Scientist: The target is a DUF6877 domain-containing protein from Bacillales: MTKQQVDQAISELISEYVFPFEALVDVHTRLLGCTGVHYAAQQLRYLQNLVNAGMAKKRGETIES

The starting antibody Fv, numbered sequentially along each chain, is: VH: QVQLVQSGAEVKKPGSSVKVSCKASGGTFEDDIWSWVRQAPGQGLEWMGWIEDAFDSENYAQKFQGRVIITADESSNTAYMELNSLKSEDTAVYYCAKVKFEFTISGSPTLYAVLDIWGQGTMVTVSS VL: DIVLTQTPLSLPVSLGDQASISCRSSQSIRLRLGLNFLHWYLQKPGQSPKLLIYKVSNRASGVPDRFSGSGSGTDFTLKISRVEAEDLGVYFCSQTSLLLRFTFGAGTKLELK

Co-folded model of the target and the binder:
């Protein structure tokens, strides 16, 4: 995967799931100044692991009152 | 749009507690972070704390640590702020607000957060 | 631990005047950490605060282009090119830390002479 493809995949995952805010801060901090695709792919895998462990909430629930 | 409607004004004696509610209605809010801010008469804004309801995570300003409890009930879409051991200097309007944040990764990564939607405020008066 | 100092605390104006409000932070706001941006809120008389400017210079939805924000480091400015009656109220600058801790300036009251 290219760096652009990894960034796109991260963006899509965050659009699909709500993550703990601290997890987003960690990913943001790790990606500042990151030029390598391998390290970016590790951040994608970290977020995917949170989803697989049930530590992210799927977006799109609507509650009407 | 999403609206935040708070419980009514309260008059309390020193040493007692108050619990203010904040109900969201009128739509979907994708982040579950509720924040509370107070404003004493004629004064500025003072942040009290937040809760990230989906993950049972909360953080309080040091000034209020040990006296404030912020909770949320996802089923009723309502957040609560309880302030204990009330003093006269706690007389203020108490606001709830929803945090809006955006995480953008294309190009330079950017993450920012603001208080986007505010409740109407709840006046709490502490007097003997 | 950042203290935001606003000047002036009161700004009397006539309608049509240009207005300028300053916000100074006690420490440099580190822009590369993302959450250390400066924001502006407006509280109109009898109302709750509303977001006006985010990330130094971006107008919130529905905010007229007569409002502009600028600055970097420790010094930030909010300008209104032509004050209208609906602009009256108290302006607060704000900063958010990486732990979602919000800091506010003391406010600048924009009021008629």

Colleague: All structures and outcomes here are computed predictions, so experiments might show different effects on binding.

Scientist: What does light p.Val56Ile do?

Colleague: It ranks about the same, so the starting design remains the incumbent. Neither side chain at this CDR-L2 position keeps a steady contact with the target.

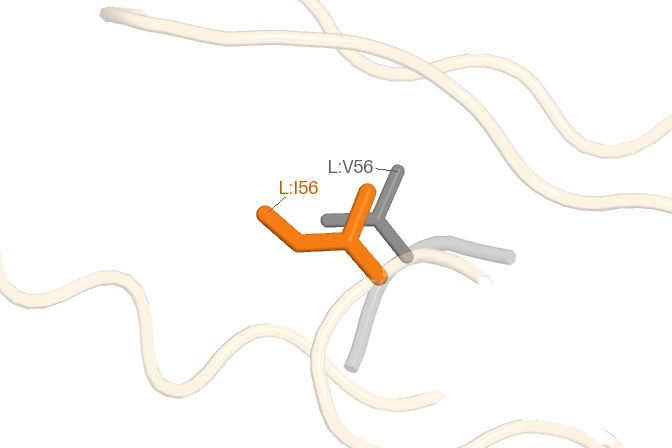
Light p.Val56Ile, with the old side chain gray and the new one orange; target residues, blue in close-ups, are too distant to appear. Here and below, any dashes link polar atoms that lie close in one sampled model; the text follows the consensus of the predictions, so the two can differ.

Scientist: How about heavy p.Phe103Leu?

Colleague: That ranks higher and becomes the incumbent. In CDR-H3, phenylalanine lies against the target's helical residues Ile14, Leu24, Val27 and His28, and leucine keeps Leu24 and His28. A smaller, more flexible hydrophobic group may fit this largely nonpolar patch better, though the contacts alone don't explain the gain.

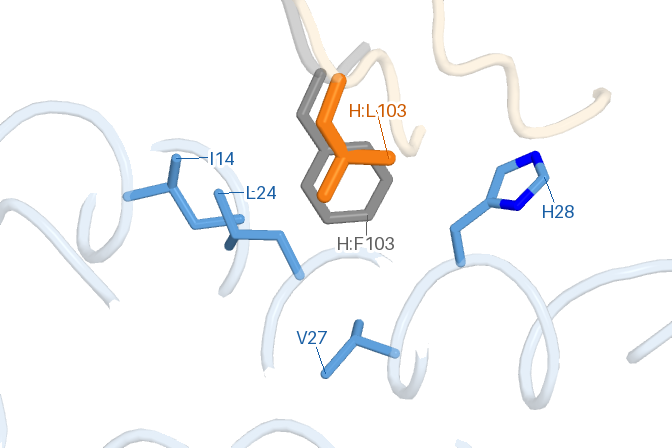
Heavy p.Phe103Leu beside target Ile14, Leu24, Val27 and His28.

Scientist: And heavy p.Phe55Trp + p.Ile105Phe?

Colleague: The pair ranks far lower and is dropped. In CDR-H2, tryptophan retains target Val18, Phe19, Pro20 and Ala56 and adds Met55. In CDR-H3, phenylalanine keeps target Ile10, Ile14 and Leu31 but trades Asp7 for Val27 and His28. The added bulk may strain the fit, but neither replacement can be blamed individually.

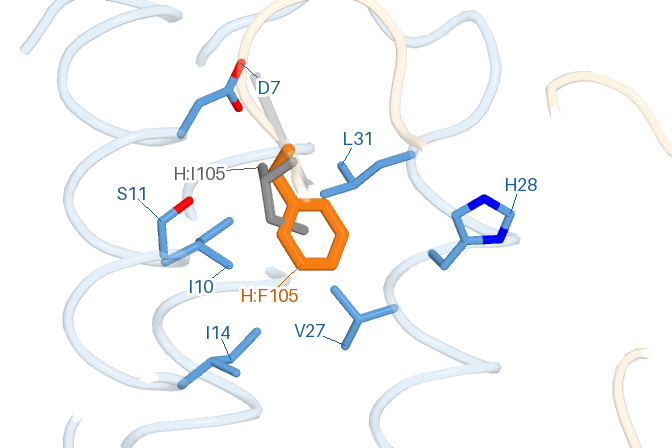
Heavy p.Ile105Phe among target Asp7, Ile10, Ile14, Val27, His28 and Leu31.

Scientist: What happens with light p.Arg32Lys + p.Leu100Trp?

Colleague: It ranks far lower, so neither is kept. In CDR-L1, arginine grazes target Leu32, while lysine grazes both it and His28. In CDR-L3, tryptophan keeps leucine's contact with target Phe21 and reaches Val25. Heavy Pro109 loses target Leu31, suggesting that the pair disturbs nearby packing.

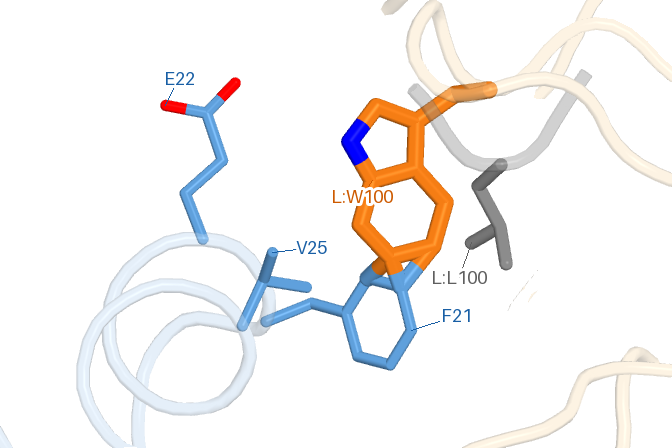
Light p.Leu100Trp near target Phe21, Glu22 and Val25.

Scientist: What about heavy p.Glu52Gln?

Colleague: The ranking is essentially unchanged, and the incumbent stays. This CDR-H2 glutamate rests against target Pro20 and Phe21 and hydrogen-bonds to the Phe21 backbone. Glutamine, whose amide both donates and accepts hydrogen bonds, loses that packing but bonds to the backbone of both Phe19 and Phe21. Heavy Ser57 gains a hydrogen bond to target Glu22, and light Leu35 meets target His28, without net benefit.

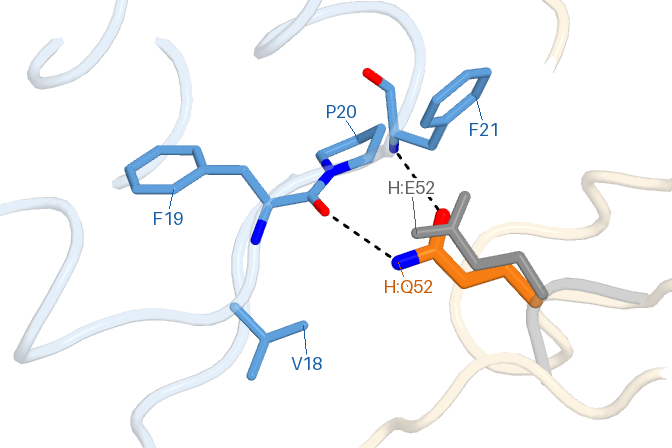
Heavy p.Glu52Gln beside target Val18, Phe19, Pro20 and Phe21.

Scientist: And heavy p.Glu52Ile?

Colleague: This variant ranks far lower and is discarded. It cannot be placed reliably on the target, so its contacts are unknown. Isoleucine's side chain cannot make glutamate's hydrogen bond to the target Phe21 backbone, a plausible cause.

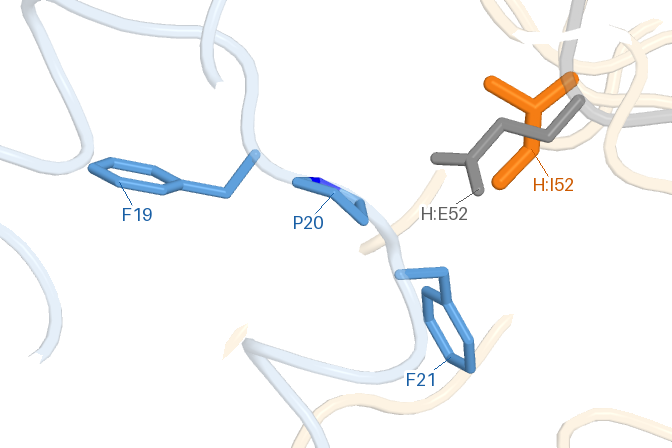
Heavy p.Glu52Ile overlaid on the earlier design's pose, with target Phe19, Pro20 and Phe21.

Scientist: How does heavy p.Glu30Val + p.Glu52Tyr fare?

Colleague: It ranks lower, leaving the incumbent in place. Valine in CDR-H1 gives up glutamate's salt bridge to target Arg59. Tyrosine leaves target Pro20 and Phe21, touching Val18 and hydrogen-bonding to the Phe19 backbone instead. Heavy Asp31 also loses its salt bridge to target Arg59, and heavy Ile33 and Leu111 lose target Phe21, although heavy Trp50 gains it. Either replacement could be responsible.

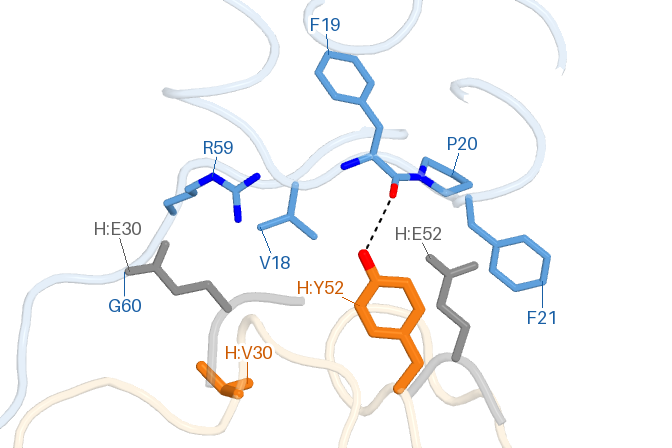
Heavy p.Glu30Val + p.Glu52Tyr with target Val18, Phe19, Pro20, Phe21, Arg59 and Gly60.

Scientist: What of heavy p.Glu52Val?

Colleague: It ranks far lower and is set aside. As with isoleucine, no trustworthy arrangement emerges. Both are nonpolar and branch close to the backbone, which seems ill-suited to a position that otherwise hydrogen-bonds to the target's main chain.

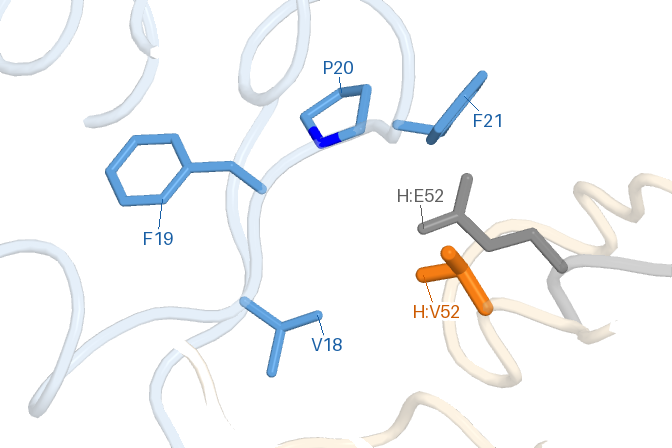
Heavy p.Glu52Val with target Val18, Phe19, Pro20 and Phe21.

Scientist: Where does heavy p.Leu111Ile rank?

Colleague: Lower, so leucine stays. This CDR-H3 leucine touches target Phe21, Val25 and His28, whereas isoleucine misses Phe21. Moving the branch point probably costs that reach, and a new contact between heavy Phe101 and target Val25 apparently doesn't compensate.

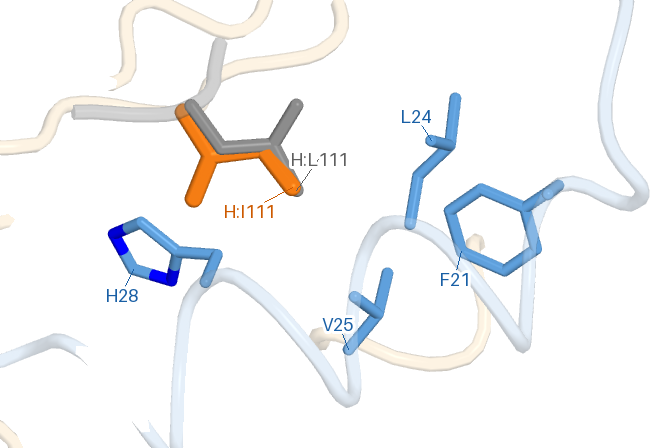
Heavy p.Leu111Ile beside target Phe21, Leu24, Val25 and His28.

Scientist: And heavy p.Phe101Tyr?

Colleague: It ranks higher and takes over as incumbent. Both rings at this CDR-H3 position sit against target Phe21 and Leu24. Elsewhere, heavy framework Glu74 gains a salt bridge to target Lys57, and heavy Leu103 picks up target Val27. The hydroxyl has no evident target partner, so the benefit may be indirect.

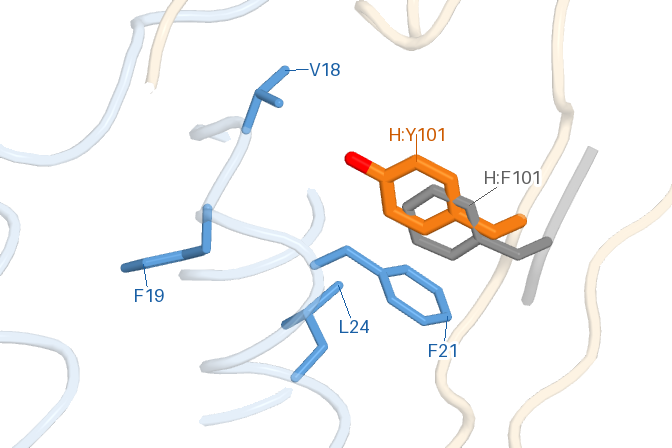
Heavy p.Phe101Tyr near target Val18, Phe19, Phe21 and Leu24.

Scientist: What does heavy p.Phe29Gln do?

Colleague: It ranks about level and isn't adopted. The CDR-H1 phenylalanine touches target Ile63, while glutamine has no lasting partner, so that contact appears dispensable.

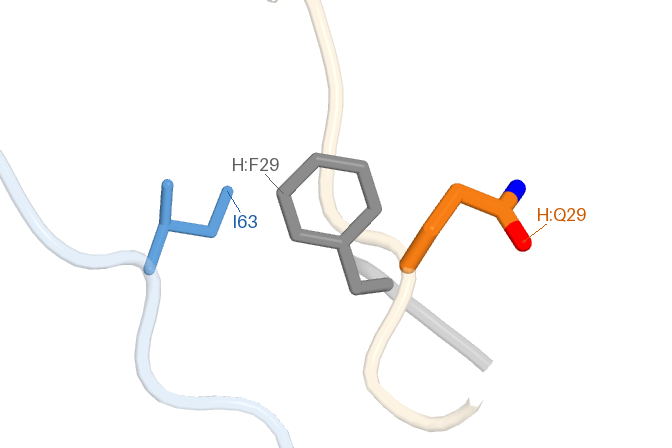
Heavy p.Phe29Gln with target Ile63.

Scientist: How about heavy p.Leu103Pro?

Colleague: That ranks far lower, and leucine is retained. In the incumbent, leucine reaches target Ile14, Leu24, Val27 and His28; proline only brushes Ser11. The binder shifts, gaining contacts such as heavy Pro109 with target Asp7 but losing others, including heavy Glu74's salt bridge to target Lys57. Proline probably both vacates the hydrophobic patch and reshapes the loop.

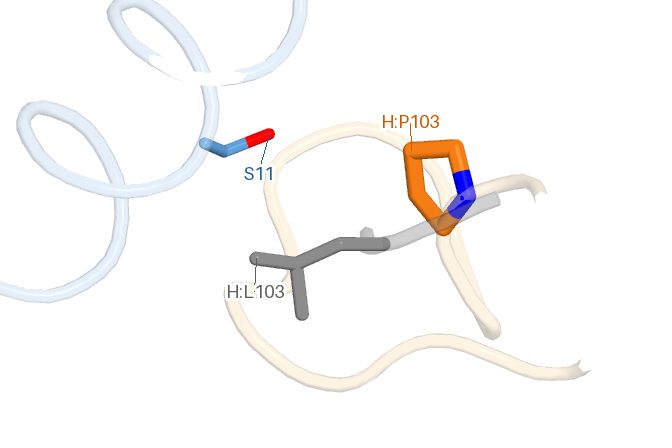
Heavy p.Leu103Pro near target Ser11, with the old binder overlaid on the new pose.

Scientist: And heavy p.Glu52Gln + p.Ile105Val?

Colleague: Together they rank higher, and both enter the incumbent. Glutamine keeps the target Pro20 contact and Phe21 backbone bond while adding a bond to the Phe19 backbone. Valine touches target Asp7, Ile10 and Leu31, as isoleucine does, with less bulk. Glutamine alone is neutral in an earlier incumbent and valine never appears alone, so the credit stays with the pair.

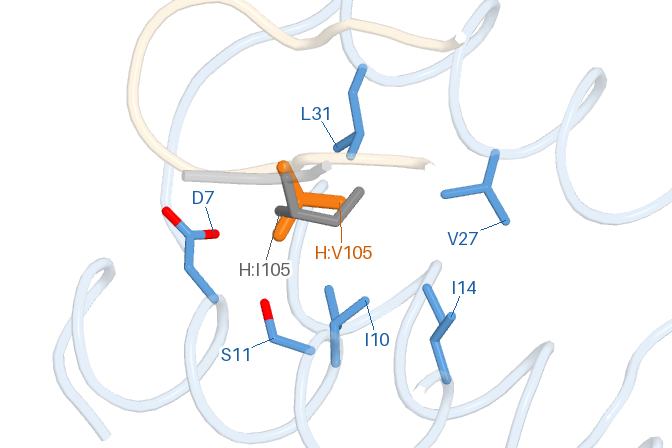
Heavy p.Ile105Val among target Asp7, Ile10, Ser11, Ile14, Val27 and Leu31.

Scientist: What comes of heavy p.Phe29Ser?

Colleague: The ranking hardly moves, so the incumbent stands. Phenylalanine now has no persistent target contact, and serine adds none.

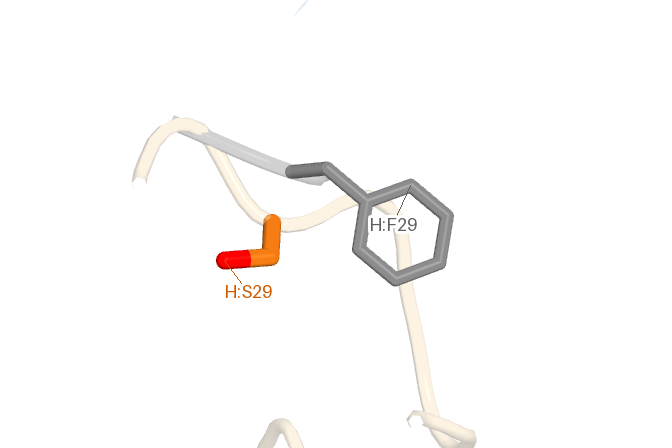
Heavy p.Phe29Ser, with no target residue near enough to show.

Scientist: What about heavy p.Phe55Leu?

Colleague: Leucine ranks lower and isn't kept. The ring spans target loop residues Val18, Phe19, Pro20 and Ala56, but leucine reaches only Pro20. A broad aromatic face seems to suit this surface. Gains elsewhere, including a hydrogen bond from the heavy Pro109 backbone to target His28, don't rescue the variant.

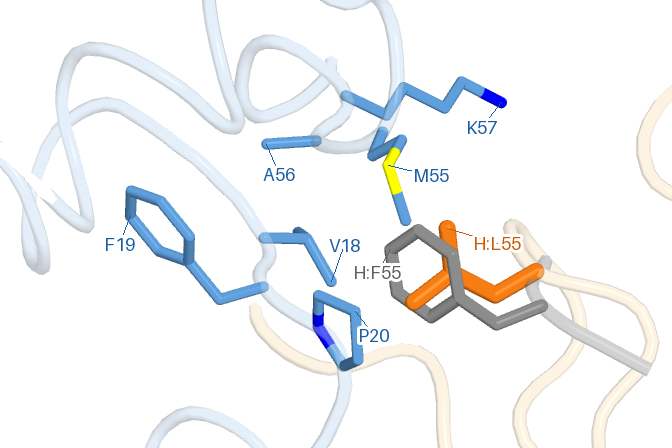
Heavy p.Phe55Leu beside target Val18, Phe19, Pro20, Met55, Ala56 and Lys57.

Scientist: And heavy p.Glu30Asn?

Colleague: It roughly ties with the incumbent, which stays. Both residues hydrogen-bond to target Arg59 through their own backbone, which may be why losing the charge matters little.

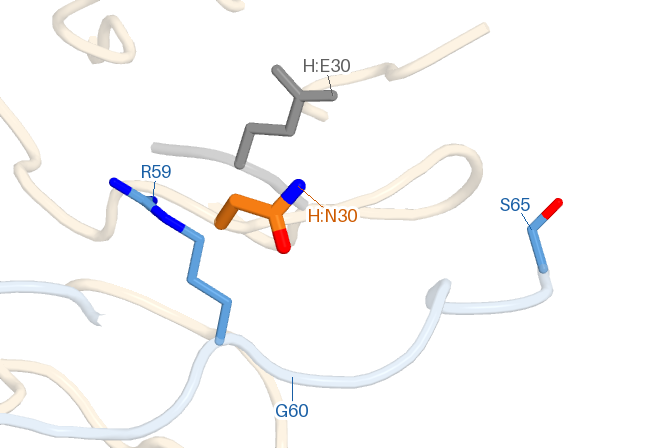
Heavy p.Glu30Asn near target Arg59, Gly60 and Ser65.

Scientist: Where does heavy p.Leu103Gly rank?

Colleague: Far lower, so it is dropped. Leucine's contacts with target Ile14, Leu24, Val27 and His28 shrink to a glancing touch on His28. Glycine probably leaves the patch unfilled, as proline does, and may also loosen the loop.

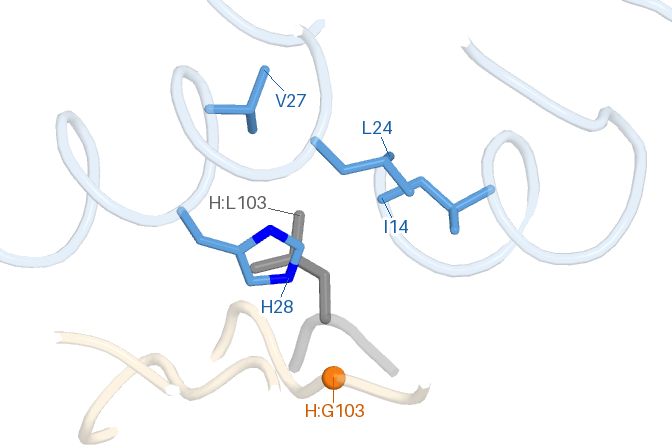
Heavy p.Leu103Gly with target Ile14, Leu24, Val27 and His28.

Scientist: How does heavy p.Phe29Ser + p.Pro109Val fare?

Colleague: It ranks about the same, and neither is carried forward. Heavy position 29 makes no stable contact either way. In CDR-H3, proline touches target Leu31 and Leu32 while valine touches His28 and Leu31, seemingly an even exchange.

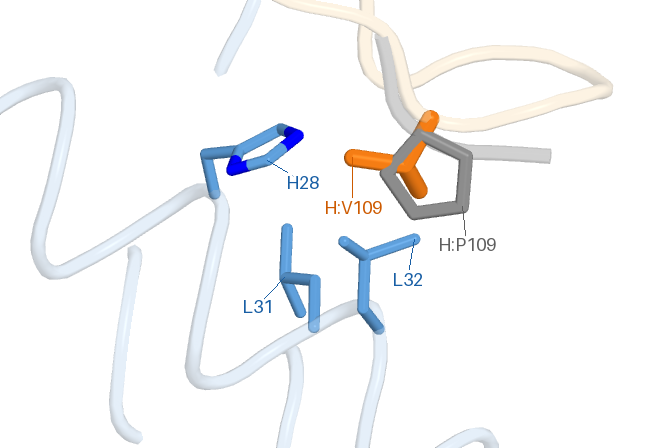
Heavy p.Pro109Val beside target His28, Leu31 and Leu32.

Scientist: Which design is best overall?

Colleague: The one carrying heavy p.Glu52Gln + p.Phe101Tyr + p.Phe103Leu + p.Ile105Val, with the light chain unchanged. It ranks far higher than the start, and its interface is predicted with confidence. Its sequence is: VH: QVQLVQSGAEVKKPGSSVKVSCKASGGTFEDDIWSWVRQAPGQGLEWMGWIQDAFDSENYAQKFQGRVIITADESSNTAYMELNSLKSEDTAVYYCAKVKYELTVSGSPTLYAVLDIWGQGTMVTVSS VL: DIVLTQTPLSLPVSLGDQASISCRSSQSIRLRLGLNFLHWYLQKPGQSPKLLIYKVSNRASGVPDRFSGSGSGTDFTLKISRVEAEDLGVYFCSQTSLLLRFTFGAGTKLELK

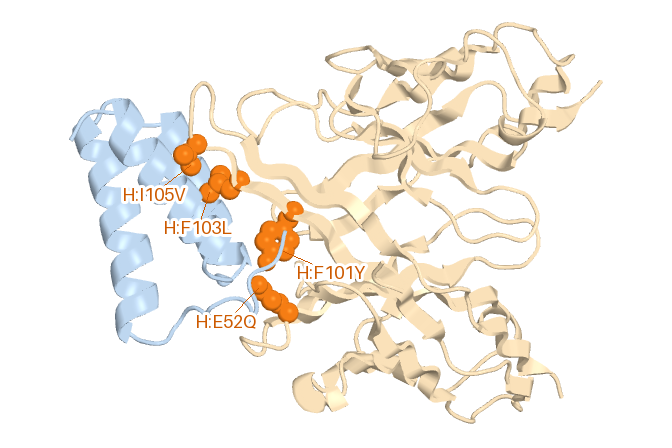
The whole final complex, with the target pale blue, the binder pale orange and side chains that differ from the start as orange spheres.

Scientist: So what does this target want from a binder?

Colleague: The predictions favor moderately sized hydrophobic side chains on its helices: heavy Leu103 against target Ile14, Leu24, Val27 and His28, heavy Val105 against target Asp7, Ile10 and Leu31, and heavy Leu111 against target Phe21, Val25 and His28. Heavy Tyr101, preferred over phenylalanine, joins heavy Ile33 and light Leu100 around target Phe21.

At the neighboring target loop, they favor phenylalanine at heavy 55 and a side chain at heavy 52 that hydrogen-bonds to the target Phe21 backbone, with glutamine ranking best alongside heavy Val105. The replacements at heavy 29 and light 56 make little difference.

They disfavor isoleucine or valine at heavy 52, proline or glycine at heavy 103, leucine at heavy 55 and isoleucine at heavy 111. Bulkier aromatics at heavy 55, heavy 105 and light 100 also look risky, though that evidence comes only from paired replacements.